Client: My target is ferrous iron transport protein A from Bacillota: MTLANSVKGQTVCIAAIKHPMVRAQAIRFGISEGETVMIQEIIPAGPVIVRKKHQELAIGRKMAEDIQITLVS

My starting nanobody is: QVQLQESGGGLVQAGGSLRLSCTTSGFDIIYYYDSWFRQAPGEEREFVGEILGISGSTRYADSVKGRFTISRDNAKNTFYLQMNSLKTEDTAVYYCARLPAEDDGGPVIVRLPWGQGTQVTVSS

Folding the sequences together gives this model.
Amino acid sequence: MTLANSVKGQTVCIAAIKHPMVRAQAIRFGISEGETVMIQEIIPAGPVIVRKKHQELAIGRKMAEDIQITLVS
Amino acid sequence: QVQLQESGGGLVQAGGSLRLSCTTSGFDIIYYYDSWFRQAPGEEREFVGEILGISGSTRYADSVKGRFTISRDNAKNTFYLQMNSLKTEDTAVYYCARLPAEDDGGPVIVRLPWGQGTQVTVSS
């Protein structure tokens, strides 16, 4: 299950980020293994918008496809 | 860093119309969607619609399809939300945002620096 396949309103845990470039960029924004985010919006064929604490982030679909997640709720 | 400013909100009767403007400035990303969101009191911000920067293709949330239209004037660095057949449920603060599209050659993540928005109030 990837961030790109998530559903609006879900809370997900970051399970893995395989590509080093994706991982390095994601860490800059607090997106790393073990962190949780809320799925704010899914733009079909477009970015995934997530909320972490008080920040909302638009994550490009290509990057979101590389981020593995598990459903928390 | 791109800067966006919303304007054009106000009080309008149900069934009425209103046009919002979003003026963009600065430089951020080359491939983007220009988007509208809204937030009613006590609710999460929700997507309203967007226009793709290159092609001008538009997409809308189901709740506003047929009533709202997004357009762009690139010469003025401005895009618009034309709201027709307004309902009391459309009462919200409206925000604009520029979202990444997938064509700049690498992973793309951006922060969404929400502005103050513009208030739309629809009276019955």

How does it sit?

Consultant: All structures and outcomes here come from computer predictions, so real binding may differ. Numbering is sequential along each chain. The nanobody's CDR3 loop lies along a target strand, with Val108, Val110 and Leu112 making backbone hydrogen bonds to the target's Gly60, Ala58 and Glu56. From the framework, Arg45 forms a salt bridge with target Glu56, while Phe37 and Phe47 rest on target Ile49 and Ile43.

Client: Is the effect of V108G, at that backbone link to target Gly60, positive, negative or null?

Consultant: Null for predicted affinity, so the start remains our reference. The bond survives, as it needs no side chain. Binder Ile109 gains target Ala26, while binder Pro107 loses target Val22 and Met63.

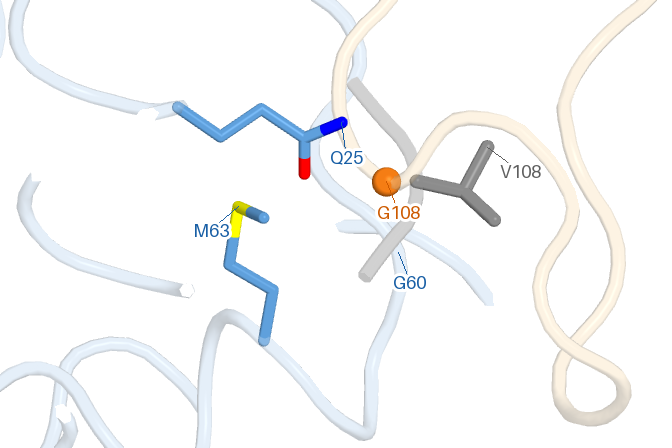
V108G is shown with the old residue in gray, the new in orange, and target Gln25, Gly60 and Met63 in blue. Dashes in these pictures mark polar contacts in a single prediction; only those that persist from model to model count as bonds in the text.

Client: Binder Ile109 nestles among target Gln25, Phe29, Leu57, Ile59 and Met63. Does I109F change the hold?

Consultant: Yes, it is predicted to lose much of its hold, and no reliable pose emerges. This largely hydrophobic pocket may be too tight for a ring.

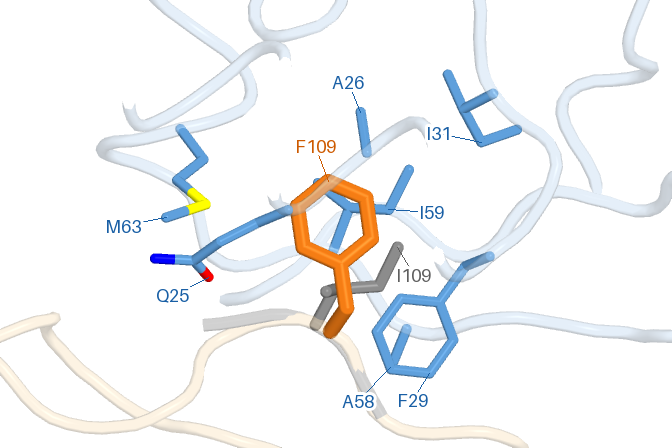
I109F is shown with target Phe29, Ile59 and Met63.

Client: In CDR3, Pro100 touches target Pro47 and Ala58. Is P100I a gain, a loss or neutral?

Consultant: A large predicted loss, leaving the binder's placement uncertain. Proline restricts the backbone and may keep the loop in shape.

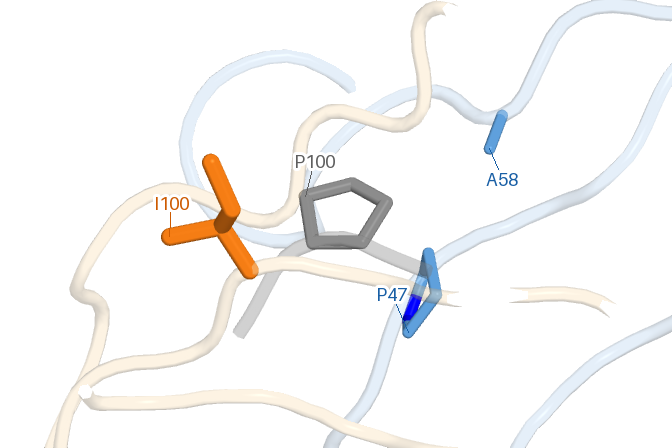
P100I is laid onto the reference pose beside target Pro47 and Ala58.

Client: Leu52 in CDR2 has no stable contact, and Glu102 in CDR3 lies against target Arg61 and Lys62. Is L52K with E102D an improvement?

Consultant: Yes, a predicted improvement, and this variant becomes the reference. Lys52 has no lasting contact either, but Asp102 adds hydrogen bonds to the backbone of target Arg61 and Lys62. A short carboxylate suits the exposed amides at the start of a helix, though neither mutation can be credited alone.

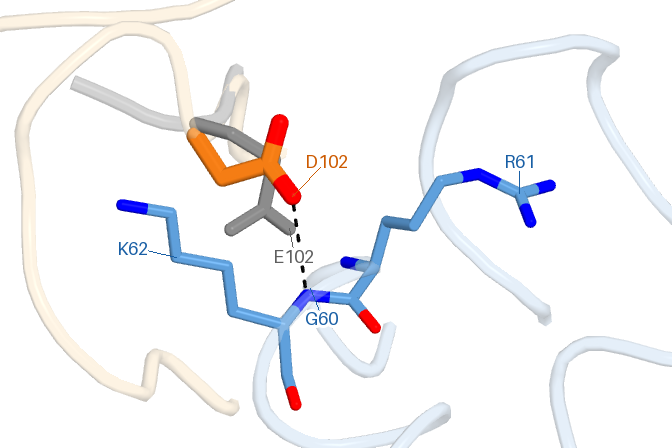
E102D is shown with target Gly60, Arg61 and Lys62.

Client: Binder Pro107 now touches target Val22 and Met63, and its backbone bonds to Gln25. Before I order P107T, is it better or worse?

Consultant: Worse; predicted binding drops. Threonine keeps target Gln25 and Met63 but loses Val22. Proline's nonpolar ring probably fits this surface better.

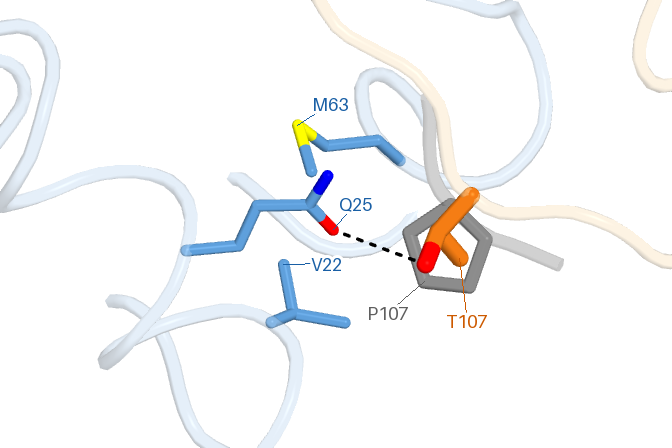
P107T is shown with target Val22, Gln25 and Met63.

Client: Ile54 in CDR2 makes no consistent target contact. What is the effect of I54S on affinity?

Consultant: Positive in the prediction, so it joins the reference. Ser54 also stays off the interface, while binder Pro107 picks up target Met21. The contacts don't really explain the gain.

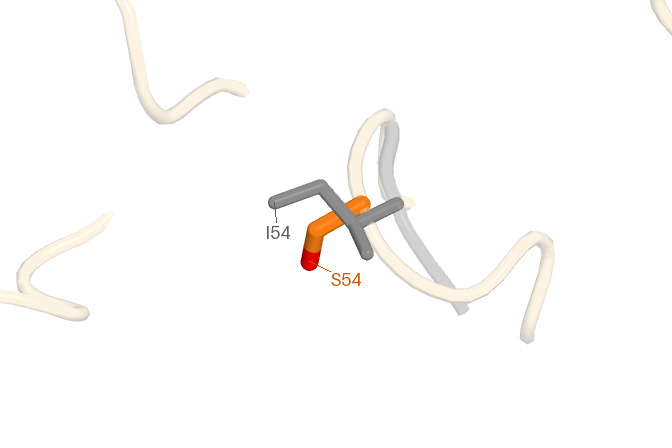
I54S is shown with no target residue near enough to draw.

Client: Leu99 in CDR3 rests on target Pro47 and Ile49. If we swap in L99K, does the binder hold on differently?

Consultant: Yes, its expected hold is far weaker, with no dependable pose. Burying a charge against this nonpolar patch is probably costly.

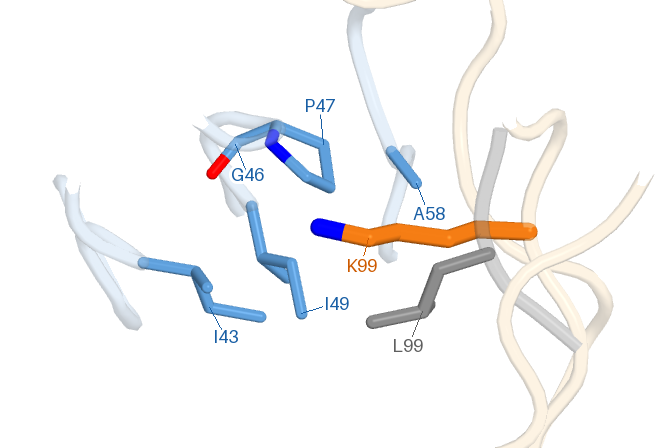
L99K is laid onto the reference pose near target Ile43, Pro47 and Ile49.

Client: Binder Leu112 covers target Ile49, Glu56, Leu57 and Ala58. How would you label L112Y?

Consultant: A large loss in modelled binding. The complex becomes uncertain, perhaps because tyrosine's bulk disrupts the backbone pairing with target Glu56.

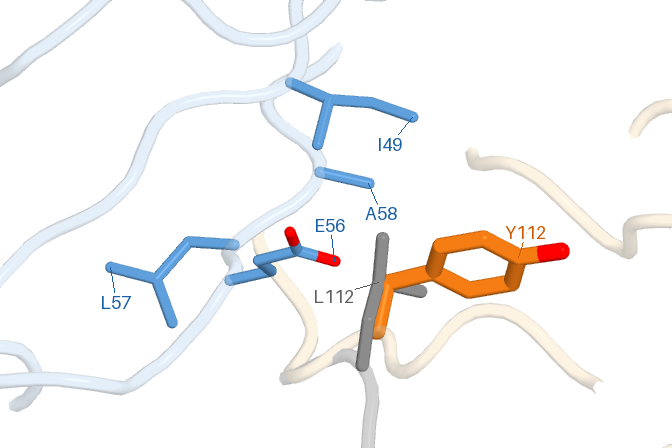
L112Y is shown with target Ile49, Glu56, Leu57 and Ala58.

Client: Binder Val110 only pairs its backbone with target Ala58. Does V110F improve on the reference?

Consultant: No, it is predicted to be a big step backward. The bond persists and binder Pro100 even gains target Gly60, so the contacts leave this unexplained. Valine's preference for an extended strand may matter.

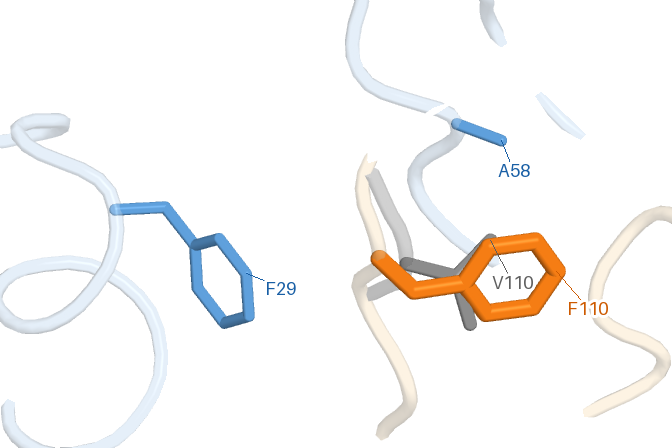
V110F is shown with target Phe29 and Ala58.

Client: I'm considering P100F, replacing the proline on target Pro47 and Ala58. Better or worse?

Consultant: Far worse by prediction, with no convincing placement. As with isoleucine, a larger hydrophobic group seems unable to replace proline's compact, constrained ring.

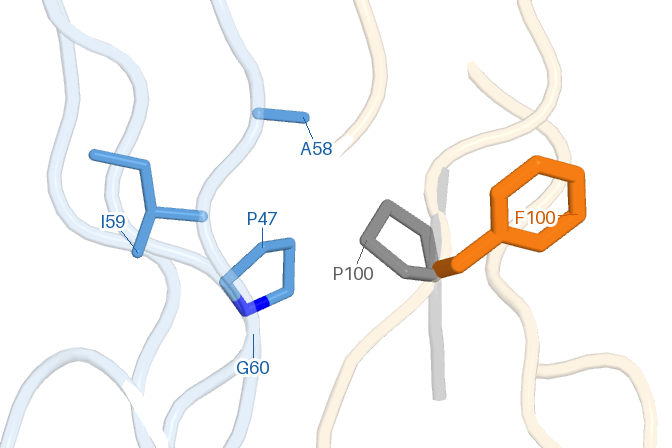
P100F is shown with target Pro47, Ala58, Ile59 and Gly60.

Client: Binder Asp102 bonds to the backbone of target Arg61 and Lys62, and Ile109 fills the pocket by target Phe29. What effect does D102G with I109L have?

Consultant: A strongly negative one on computed affinity, and the pose is unresolved. Glycine removes the carboxylate and leucine branches differently, so either or both could be responsible.

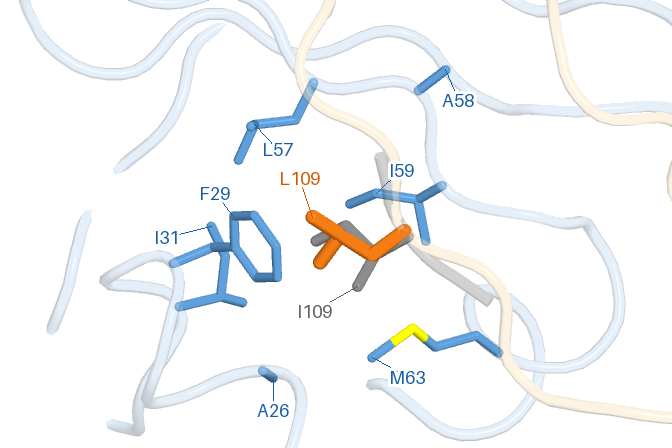
I109L is shown with target Phe29, Leu57, Ile59 and Met63.

Client: Binder Pro100 touches target Pro47 and Ala58, and Val110 pairs with that alanine. Does P100V with V110Y alter the hold?

Consultant: Yes, the predicted hold weakens greatly. Val100 only grazes target Pro47, though Tyr110 keeps the backbone bond. Binder Phe47 loses target Ile43, and binder Arg59 loses its bond to target Pro44, suggesting a wider shift. Either mutation could contribute.

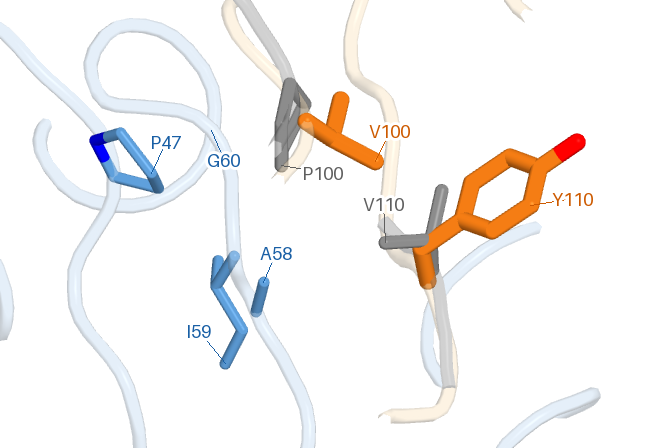
P100V and V110Y are shown with target Pro47, Ala58, Ile59 and Gly60.

Client: Binder Val108 still pairs with target Gly60. On the current reference, is V108G a gain, a loss or neutral?

Consultant: A predicted gain, and it is carried forward. Gly108 keeps that pairing and adds a backbone bond to target Gln25. Binder Pro100 reaches target Ile59 and Gly60, and Asp102 bonds to the backbone of target Met63, although Pro107 leaves target Met21 and Val22. Glycine may let the loop settle closer. Since this mutation is neutral in the starting design, its benefit seems to depend on the intervening changes.

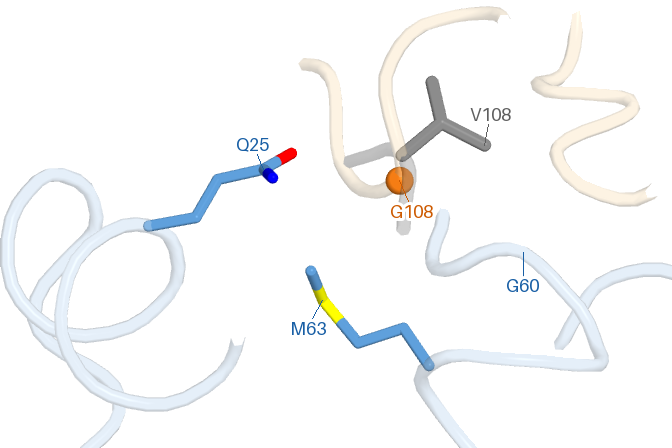
V108G is shown with target Gln25, Gly60 and Met63.

Client: Is L99I an improvement on the leucine touching target Pro47 and Ile49?

Consultant: No, a large step backward in predicted binding. Ile99 keeps target Pro47 but trades Ile49 for Ile43, and binder Pro100 loses target Ala58, Ile59 and Gly60. Branching near the backbone may displace the loop.

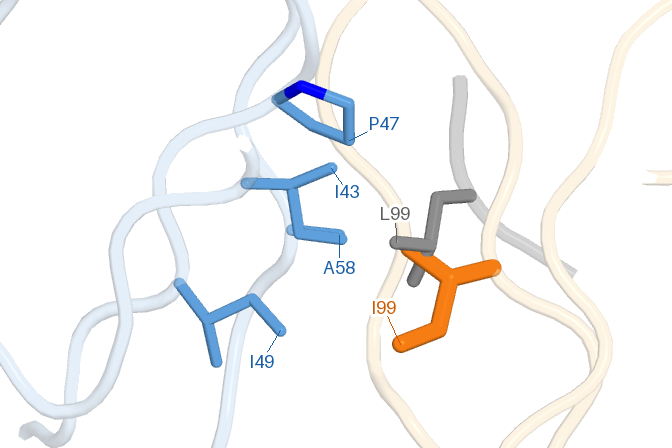
L99I is shown with target Ile43, Pro47, Ile49 and Ala58.

Client: Binder Asp102 bonds to the target backbone from Arg61 to Met63. Binder Arg111 lies on target Phe29 and Leu57 and bonds to Gln55. If I order D102F with R111K, should I expect better or worse?

Consultant: Much worse; computed binding drops sharply. Phe102 lies against target Pro47, Ala58 and Gly60 without those hydrogen bonds. Lys111 touches target Gln55 and Leu57 but loses its bond and Phe29. The lost polar contacts plausibly matter, though the mutations can't be separated.

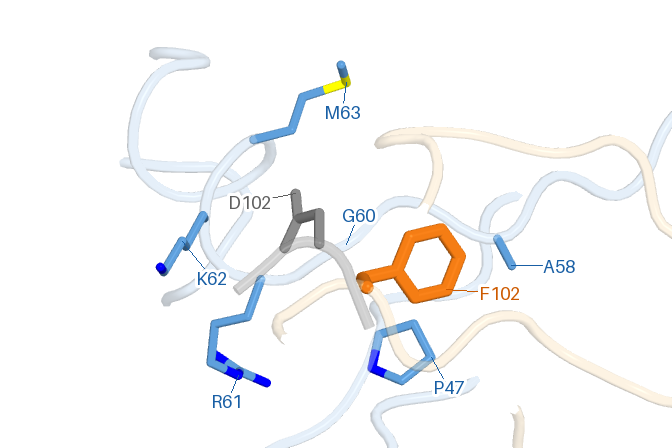
D102F is shown with target Pro47, Ala58 and Gly60 through Met63.

Client: Binder Leu99 sits on target Pro47 and Ile49, and Gly108 bonds to target Gln25 and Gly60. Is L99M with G108V positive, negative or null?

Consultant: Strongly negative for predicted affinity. Met99 keeps leucine's partners and adds target Ile43, but Val108 loses the bond to target Gln25, and Asp102 the one to target Met63. Undoing the glycine probably contributes; methionine's share is unclear.

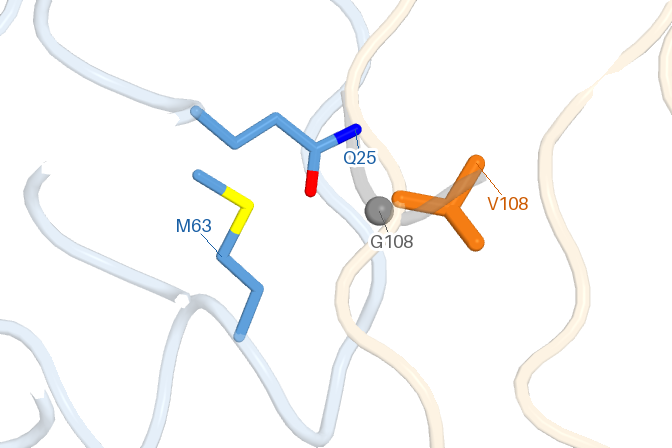
G108V is shown with target Gln25 and Met63.

Client: If L99W replaces that leucine on target Pro47 and Ile49, does the hold change?

Consultant: Yes, it is expected to be far weaker. Trp99 keeps both and adds target Ile43 and Ala58, but binder Phe47 loses its backbone bond to target Glu41, and Pro100 loses target Ile59. The large ring may push its neighbors out of place.

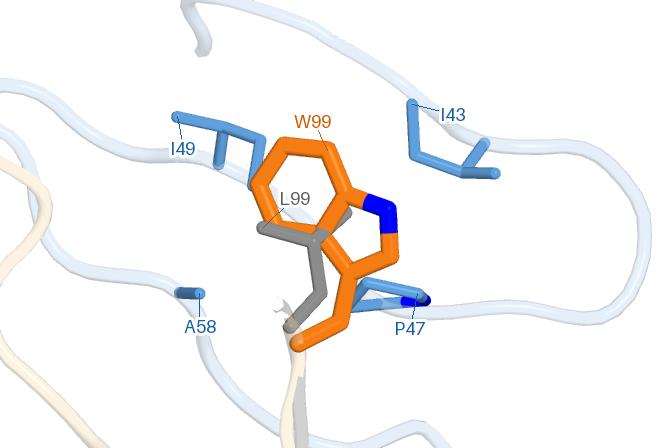
L99W is shown with target Ile43, Pro47, Ile49 and Ala58.

Client: Which variant is best overall?

Consultant: The one carrying L52K, I54S, E102D and V108G, which has a confident modelled interface and is predicted to bind far better than the start: QVQLQESGGGLVQAGGSLRLSCTTSGFDIIYYYDSWFRQAPGEEREFVGEIKGSSGSTRYADSVKGRFTISRDNAKNTFYLQMNSLKTEDTAVYYCARLPADDDGGPGIVRLPWGQGTQVTVSS

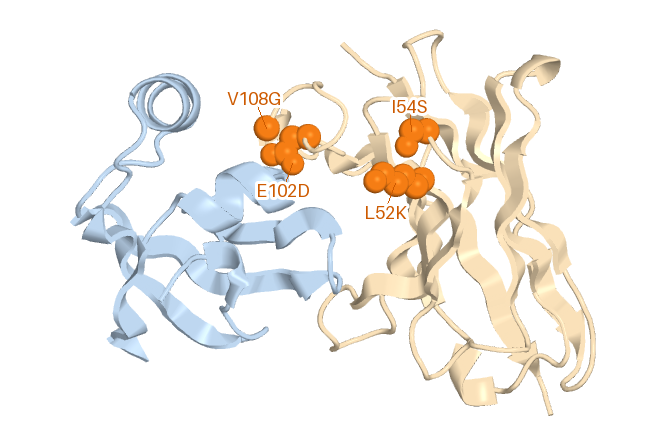
The whole final complex is shown with the target pale blue, the binder pale orange, and side chains that differ from the start as orange spheres.

Client: What does this target want from a binder?

Consultant: The predictions favor a CDR3 whose backbone pairs with target Glu56, Ala58 and Gly60, flanked by closely fitting nonpolar side chains: Leu99 and Leu112 over target Ile49, and Ile109 in the pocket by target Phe29. They favor rigid Pro100, strand-forming Val110 and a short acidic Asp102 at the start of the target helix, with Pro107 and, in that setting, flexible Gly108. The best variant also keeps Arg111 and the framework contacts, and has polar residues at binder positions 52 and 54, whose role is unclear.

They disfavor aromatic rings at binder positions 99, 100, 109, 110 and 112, and charge or altered branching at 99. Variants that give up Asp102 also fare poorly, though always alongside another mutation. A side chain that fits appears to matter more than one that touches more of the target.